How does an antibody hold a surface where charged, polar and greasy side chains lie side by side? Covering a nonpolar group tends to pay, but covering a polar one strips away water whose hydrogen bonds must be replaced. That was the problem posed by a patch of strands and loops on our target, the bacterial addiction module toxin RelE.

Here is the target: MYQIRYRSSAAKMLQRMPNNIAKTVVRKINQLAENPYAPNNNVTRLTGERGYRLRVGDWRVLYEIHDDTVIIEIVKIGPRGGVYR

And here is the starting antibody Fv: VH: DVQLQESGPSLVKPSQTLSLTCSVTGDSITNRAWSWIRKFPGNRLEYMGFVLTSGNTSYNPSLKSRISITRDTSKNQYYLDLNSVTTEDTATYYCANRILKYWGQGTLVTVSA VL: DIVLTQSPATLSVTPGNSVSLSCRASQSVNDQLHWYQQKSHESPRLLIKYASELMSGIPSRFSGSGSGTDFTLSINSVETEDFGMYFCQQRPTLNFTFGGGTKLEIK

A model of the two together, with the target as the first chain:
Amino acid sequence: MYQIRYRSSAAKMLQRMPNNIAKTVVRKINQLAENPYAPNNNVTRLTGERGYRLRVGDWRVLYEIHDDTVIIEIVKIGPRGGVYR
Amino acid sequence: DVQLQESGPSLVKPSQTLSLTCSVTGDSITNRAWSWIRKFPGNRLEYMGFVLTSGNTSYNPSLKSRISITRDTSKNQYYLDLNSVTTEDTATYYCANRILKYWGQGTLVTVSA
Amino acid sequence: DIVLTQSPATLSVTPGNSVSLSCRASQSVNDQLHWYQQKSHESPRLLIKYASELMSGIPSRFSGSGSGTDFTLSINSVETEDFGMYFCQQRPTLNFTFGGGTKLEIK
Repeated sequence: MYQIRYRSSAAKMLQRMPNNIAKTVVRKINQLAENPYAPNNNVTRLTGERGYRLRVGDWRVLYEIHDDTVIIEIVKIGPRGGVYR
Repeated sequence: DVQLQESGPSLVKPSQTLSLTCSVTGDSITNRAWSWIRKFPGNRLEYMGFVLTSGNTSYNPSLKSRISITRDTSKNQYYLDLNSVTTEDTATYYCANRILKYWGQGTLVTVSA
Repeated sequence: DIVLTQSPATLSVTPGNSVSLSCRASQSVNDQLHWYQQKSHESPRLLIKYASELMSGIPSRFSGSGSGTDFTLSINSVETEDFGMYFCQQRPTLNFTFGGGTKLEIK
């Protein structure tokens, strides 16, 4: 099972989000830990980067899979269209 | 760059424990997860398991009652113990990092009476 | 476990000709498939990651394609140094599995 690690920017965004949305985002992130490569219509591998994007409603989670250490690093969380800034 | 070297006996008797050492240079073993792989006669590869940076392990289910992967961070080495071997455990054994980018040269272990 | 079936088991080719090696997965692995080359008395060497991404230092005559369950490794204009074993390996499970291999040999 992969370990989830949040960068500080992602953790700060979770604190600023409405509580109900933040709970849903965390639950969806934790579901990746068992097998981040399982088929998932809400996951897109990012072109030209080593990262992934998880869709949760109007929110996006950018993350990286570090297979060598078995860690999923949550890089950024943001609303649709704003997560890439 | 990271280099790995297997060492240990080339001949083991049935029912004994096969014990191998992987010596790692070019990085601390605490910085990566490390694995063991074996290649049987006939060229079939089997991923045996790995040890995490935390020291926790994950094993191939077919081996989990017999396999132990440990490390000694002071020697920058990690180890394979495979208990109760049979002739079916005859293979070339490789150490590698978790993502199988860096491999040792491999060591043939024959299990024979 | 995810089973990978490689075909053909042996492929004989005259240097200069092009070949394609097949790997089929028992269930979808999306693009999470790697290709390895192993020459005699050597360790496996990672050629292609994520089905199509060529590793640094690997000649451009190698390419990979496919997604889901059906994958191909292509070698354009095979050279004598290319003979050996080729394995595919799936990534989606913690317990990695390999195909049975394709032996590329001189015709």

Residues are numbered sequentially along each chain, not by an antibody convention. Every structure and every change in binding that I describe was computed, not measured.

## Heavy-chain Arg98→Lys

With Arg98→Lys in heavy-chain CDR-H3, the binder was predicted to bind the target less avidly. The edit kept the positive charge but gave up the broad guanidinium group. Neither design could be placed reliably on the target, so no contacts explained the loss.

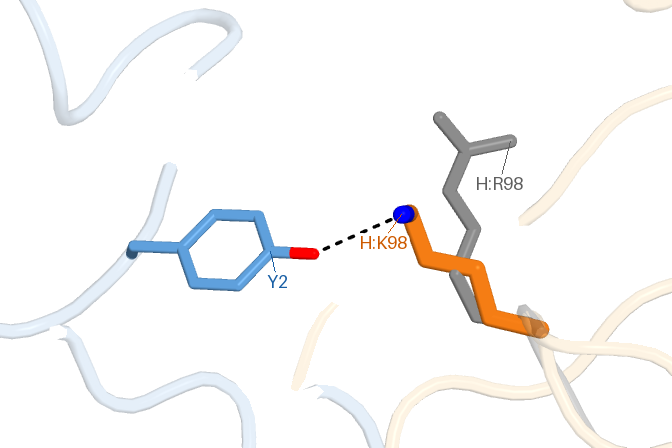
Heavy-chain Arg98→Lys near target Tyr2, with the old binder laid onto the new pose, the old side chain gray, the new one orange and the target blue. Throughout, dashed lines are the polar contacts of just the one model drawn; the text follows the consensus of the predictions, so the two can differ.

## Light-chain Asn30→Ile

The light-chain Asn30→Ile variant seemed, in the prediction, to bind about as strongly as the starting design. Trading an amide for a hydrocarbon in CDR-L1 left the binding arrangement unresolved, and the edit was dropped.

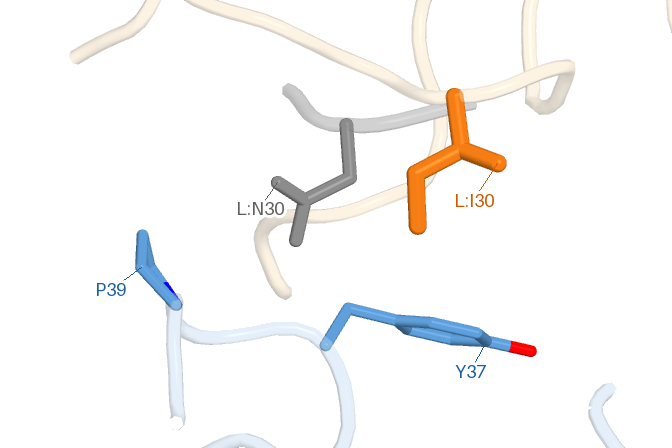
Light-chain Asn30→Ile with target Tyr37 and Pro39.

## Light-chain Tyr50→Ala

As for light-chain Tyr50→Ala, predicted binding was tighter, and this became the best design so far. The antibody now took a definite position, although Ala50, in CDR-L2, made no consistent contact itself. Perhaps the large ring had been in the way.

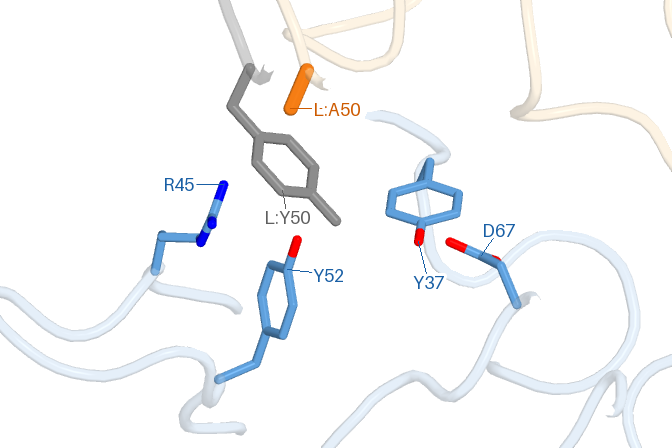
Light-chain Tyr50→Ala with target Tyr37, Arg45, Tyr52 and Asp67.

## Heavy-chain Arg98→Gly and light-chain Pro92→Phe

With heavy-chain Arg98→Gly and light-chain Pro92→Phe, the binder was expected to bind far less avidly, and neither edit was kept. The arginine had rested against target Asp68 and Val70, and the CDR-L3 proline against target Tyr37. Afterward there was no dependable pose, and this variant could not apportion the blame.

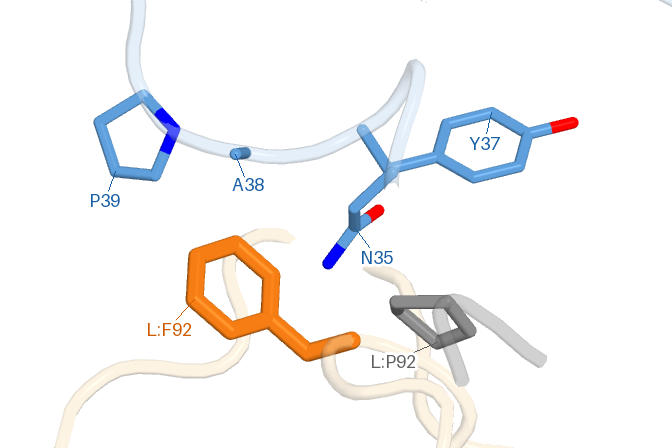
Light-chain Pro92→Phe with target Asn35, Tyr37, Ala38 and Pro39.

## Light-chain Arg91→Tyr

The light-chain Arg91→Tyr variant was modelled as binding less strongly than the best design so far. This CDR-L3 arginine had only grazed target Asp67, yet with tyrosine the placement became uncertain. Its positive charge may have helped near that carboxylate, and the arginine stayed.

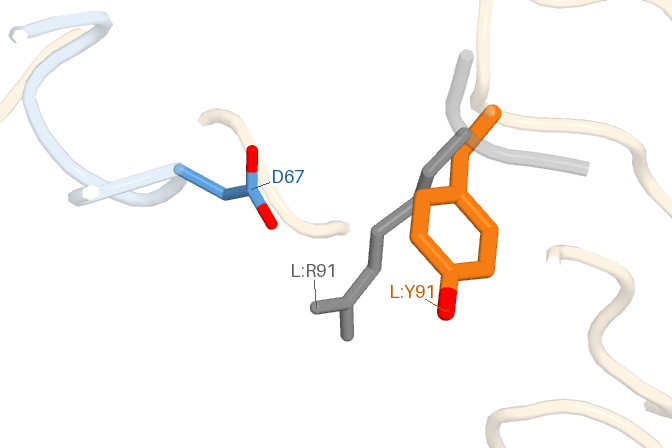
Light-chain Arg91→Tyr with target Asp67.

## Light-chain Gln32→Asn

For light-chain Gln32→Asn, computed binding was about unchanged, and the edit was set aside. Both amides, in CDR-L1, lay against target Tyr37. Elsewhere, heavy-chain Ala33 lost its backbone hydrogen bond with target Asp68, and light-chain Glu53 its salt bridge with target Arg45, apparently at little cost.

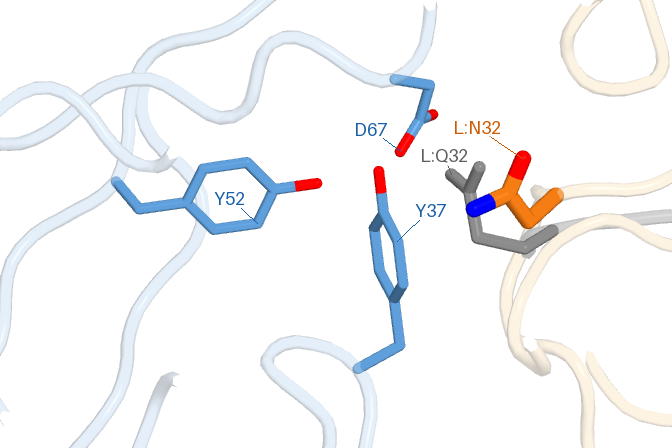
Light-chain Gln32→Asn with target Tyr37, Tyr52 and Asp67.

## Light-chain Leu94→Tyr

With light-chain Leu94→Tyr, the binder was predicted to bind less avidly, so leucine remained. It had packed against target Tyr2 from CDR-L3, whereas the variant had no settled pose. A larger, stiffer side chain may have fitted that spot poorly.

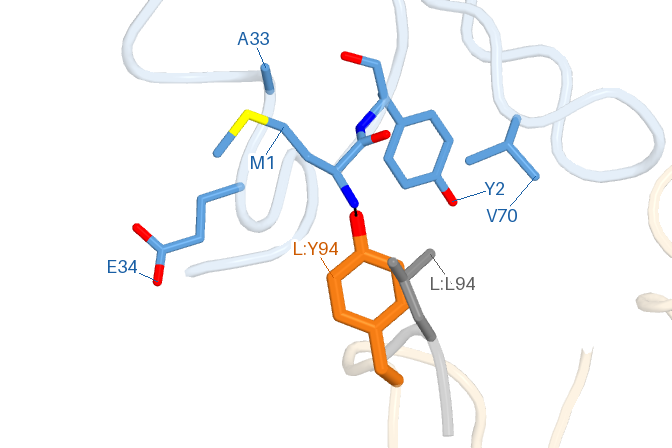
Light-chain Leu94→Tyr with target Met1, Tyr2, Ala33, Glu34 and Val70.

## Heavy-chain Asn31→His

The heavy-chain Asn31→His variant appeared, as modelled, to bind about as strongly as the best design so far, and was not retained. Either side chain merely brushed target Thr69, suggesting that this CDR-H1 position lay at the fringe.

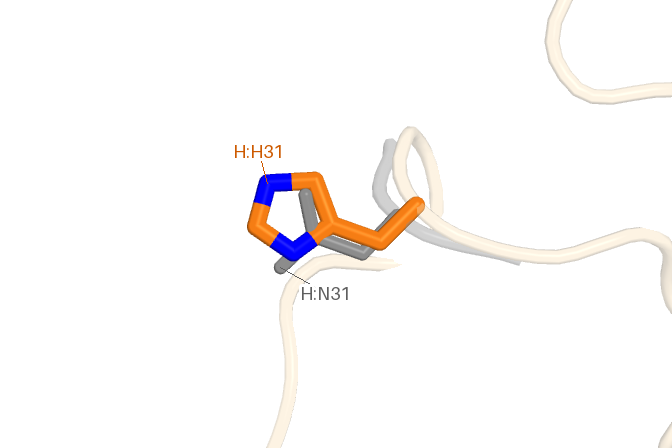
Heavy-chain Asn31→His, with no target residue close enough to be drawn.

## Light-chain Gln32→Leu

Turning to light-chain Gln32→Leu, predicted binding stayed about level, and glutamine remained. Leucine also leaned on target Tyr37, so that contact evidently needed no amide. Heavy-chain Thr53 gained packing against target Thr69, while light-chain Glu53 lost its salt bridge to target Arg45.

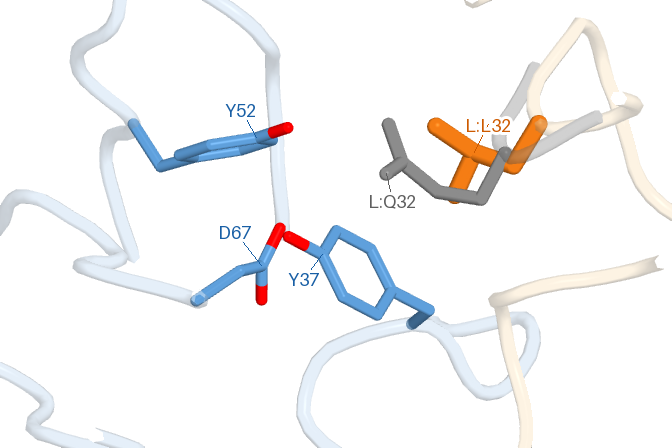
Light-chain Gln32→Leu with target Tyr37, Tyr52 and Asp67.

## Light-chain Pro92→Tyr

With light-chain Pro92→Tyr, the binder was expected to bind more avidly, and the edit was carried forward. Where proline had touched only target Tyr37, tyrosine also covered target Ala38 and made a backbone-mediated hydrogen bond to target Asn35.

That wider hold on the loop plausibly outweighed two costs. Light-chain Glu53 came near the similarly negative target Glu49, and heavy-chain Ala33 lost its backbone bond to target Asp68.

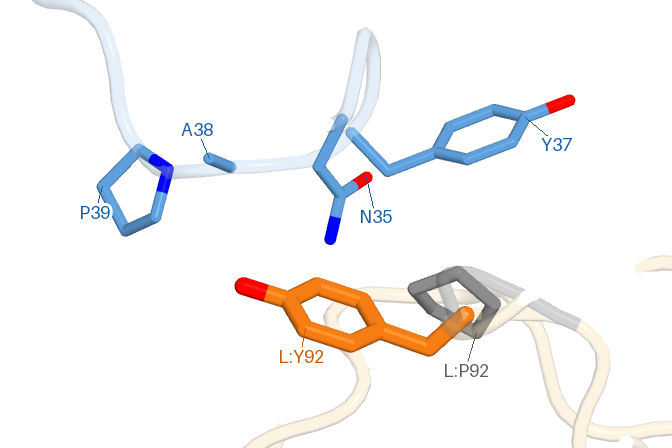
Light-chain Pro92→Tyr with target Asn35, Tyr37, Ala38 and Pro39.

## Heavy-chain Phe50→Leu and Leu52→Met

The variant with heavy-chain Phe50→Leu and Leu52→Met was computed to bind about as strongly as the best design so far, and was left behind. Both original CDR-H2 residues had pressed on target Val70. Methionine still did, but the new leucine scarcely reached it.

Meanwhile, target Asp68 gained packing and a salt bridge from heavy-chain Arg32 and a backbone bond from heavy-chain Ala33, and light-chain Glu53 no longer crowded target Glu49. Gains and losses may have cancelled.

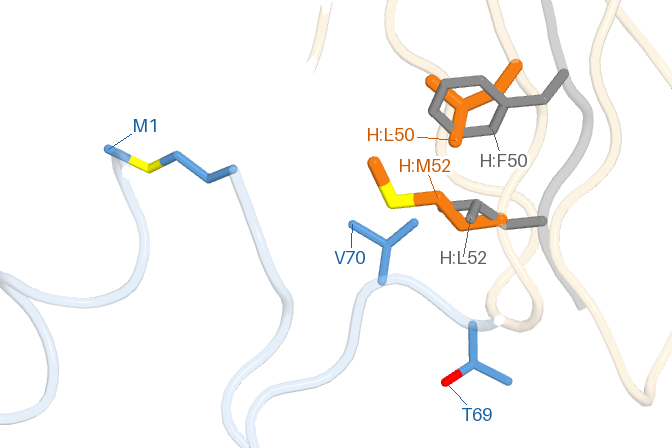
Heavy-chain Phe50→Leu and Leu52→Met with target Met1, Thr69 and Val70.

## Light-chain Gln32→Tyr

As for light-chain Gln32→Tyr, predicted binding was looser, and the edit was discarded. The ring kept the contact with target Tyr37 and added a hydrogen bond to target Tyr52. Heavy-chain Ala33 regained its bond to target Asp68, and heavy-chain Thr53 met target Thr69.

However, light-chain Tyr92 came off target Ala38. The two light-chain rings may have competed for room, but the contacts alone did not explain the decline.

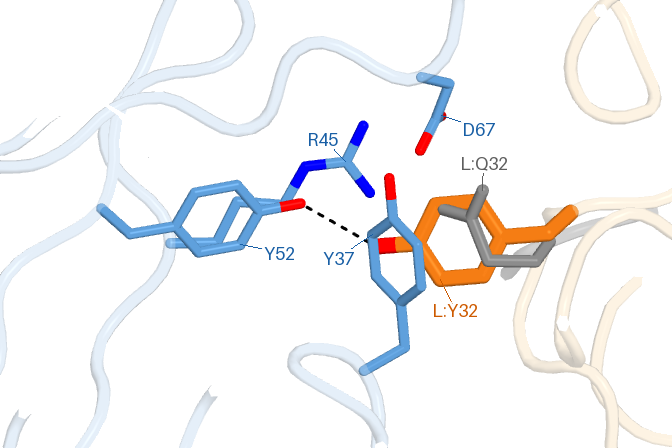
Light-chain Gln32→Tyr with target Tyr37, Arg45, Tyr52 and Asp67.

## Heavy-chain Ile99→Lys

With heavy-chain Ile99→Lys, the binder was predicted to bind far less avidly, and lysine was rejected. The CDR-H3 isoleucine had sat against target Asp67 and Asp68, so you might have expected a positive charge to help. Instead, no reliable pose remained, perhaps because a long, charged side chain could not be accommodated there.

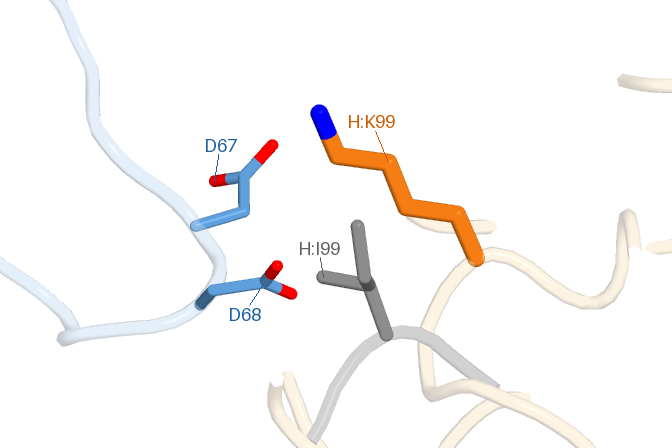
Heavy-chain Ile99→Lys with target Asp67 and Asp68.

## Heavy-chain Ile99→Thr and light-chain Gln32→Leu

The variant combining heavy-chain Ile99→Thr and light-chain Gln32→Leu was modelled as binding more strongly than the best design so far, and both edits were kept. Threonine preserved the packing against target Asp67 and Asp68, and leucine that against target Tyr37. Heavy-chain Ala33 recovered its backbone bond to target Asp68, and heavy-chain Thr53 reached target Thr69. Light-chain Glu53 parted from target Glu49, though light-chain Tyr92 lost target Ala38.

Threonine is branched like isoleucine, but smaller and polar, which may have suited the carboxylates. The leucine edit had been neutral alone, but in an earlier design, so neither edit could claim sole credit.

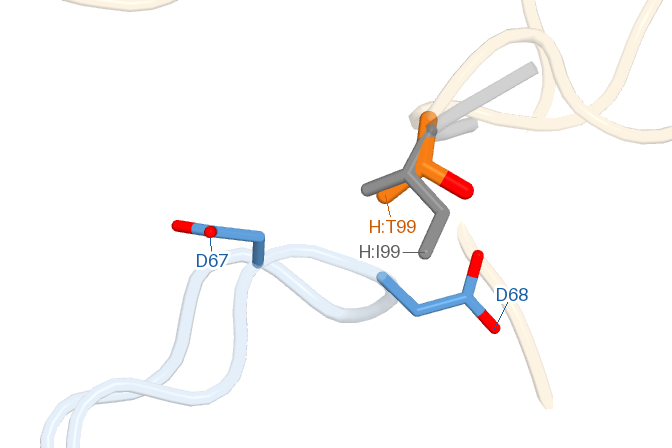
Heavy-chain Ile99→Thr with target Asp67 and Asp68.

## Heavy-chain Arg98→Gln

For heavy-chain Arg98→Gln, computed binding was far looser, and arginine stayed. Its packing against target Asp68 and Val70 gave way to an uncertain pose. Since lysine had also fared worse, arginine's reach and shape probably mattered beyond its charge.

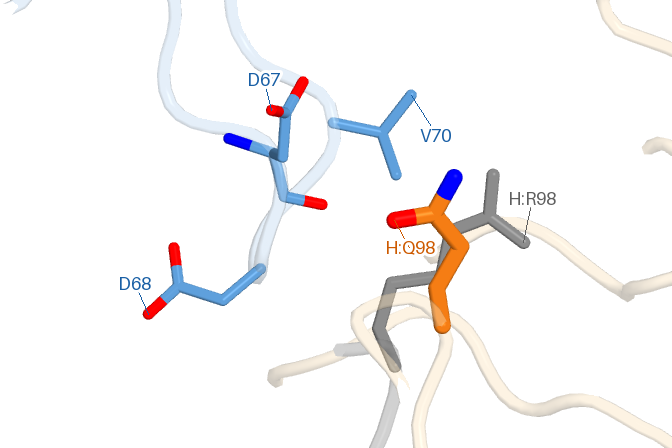
Heavy-chain Arg98→Gln with target Asp67, Asp68 and Val70.

## Heavy-chain Leu52→Asp

With heavy-chain Leu52→Asp, the binder was predicted to bind more avidly, and the edit was adopted. Leucine had lain on target Val70, whereas aspartate packed against target Gln3 and hydrogen-bonded to it. Heavy-chain Thr53 and Ser54 gained hydrogen bonds to target Arg5 and Gln3, respectively, and heavy-chain Arg98 gained a backbone bond to target Asp68.

This polar network, which leucine or methionine could hardly support, probably repaid the lost bond between light-chain Tyr92 and target Asn35.

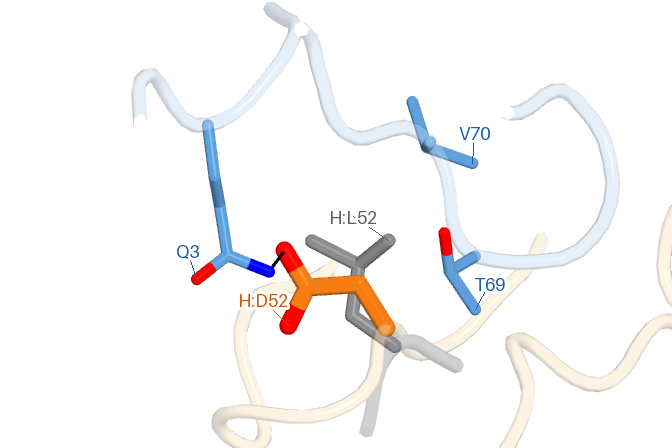
Heavy-chain Leu52→Asp with target Gln3, Thr69 and Val70.

## What this target wants

That variant was the best overall, with a confidently modelled interface and far better predicted binding than the start. It carried heavy-chain Leu52→Asp and Ile99→Thr, and light-chain Gln32→Leu, Tyr50→Ala and Pro92→Tyr.

Here is its sequence: VH: DVQLQESGPSLVKPSQTLSLTCSVTGDSITNRAWSWIRKFPGNRLEYMGFVDTSGNTSYNPSLKSRISITRDTSKNQYYLDLNSVTTEDTATYYCANRTLKYWGQGTLVTVSA VL: DIVLTQSPATLSVTPGNSVSLSCRASQSVNDLLHWYQQKSHESPRLLIKAASELMSGIPSRFSGSGSGTDFTLSINSVETEDFGMYFCQQRYTLNFTFGGGTKLEIK

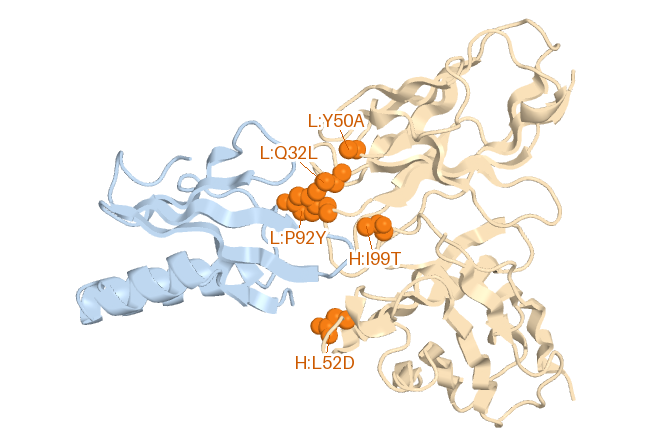
The whole final complex, with the target pale blue, the binder pale orange and the side chains that differ from the start as orange spheres.

The predictions favored surrounding target Asp68. Heavy-chain Arg32 supplied a salt bridge, and heavy-chain Ala33, Asn97, Arg98 and Thr99 supplied hydrogen bonds. They also favored polar side chains at heavy-chain positions 52 to 54, facing target Gln3 and Arg5, while heavy-chain Phe50 and Arg98 covered target Val70.

On the light chain, they favored a small residue at 50, arginine at 91, tyrosine at 92 against target Tyr37, and leucine at 94 against target Met1 and Tyr2. Light-chain position 32 accepted medium-sized side chains, and light-chain Asp31 paired with target Arg45.

They argued against replacing heavy-chain Arg98, against tyrosine at light-chain positions 32, 50, 91 and 94, and against lysine at heavy-chain position 99, however inviting the nearby acids looked.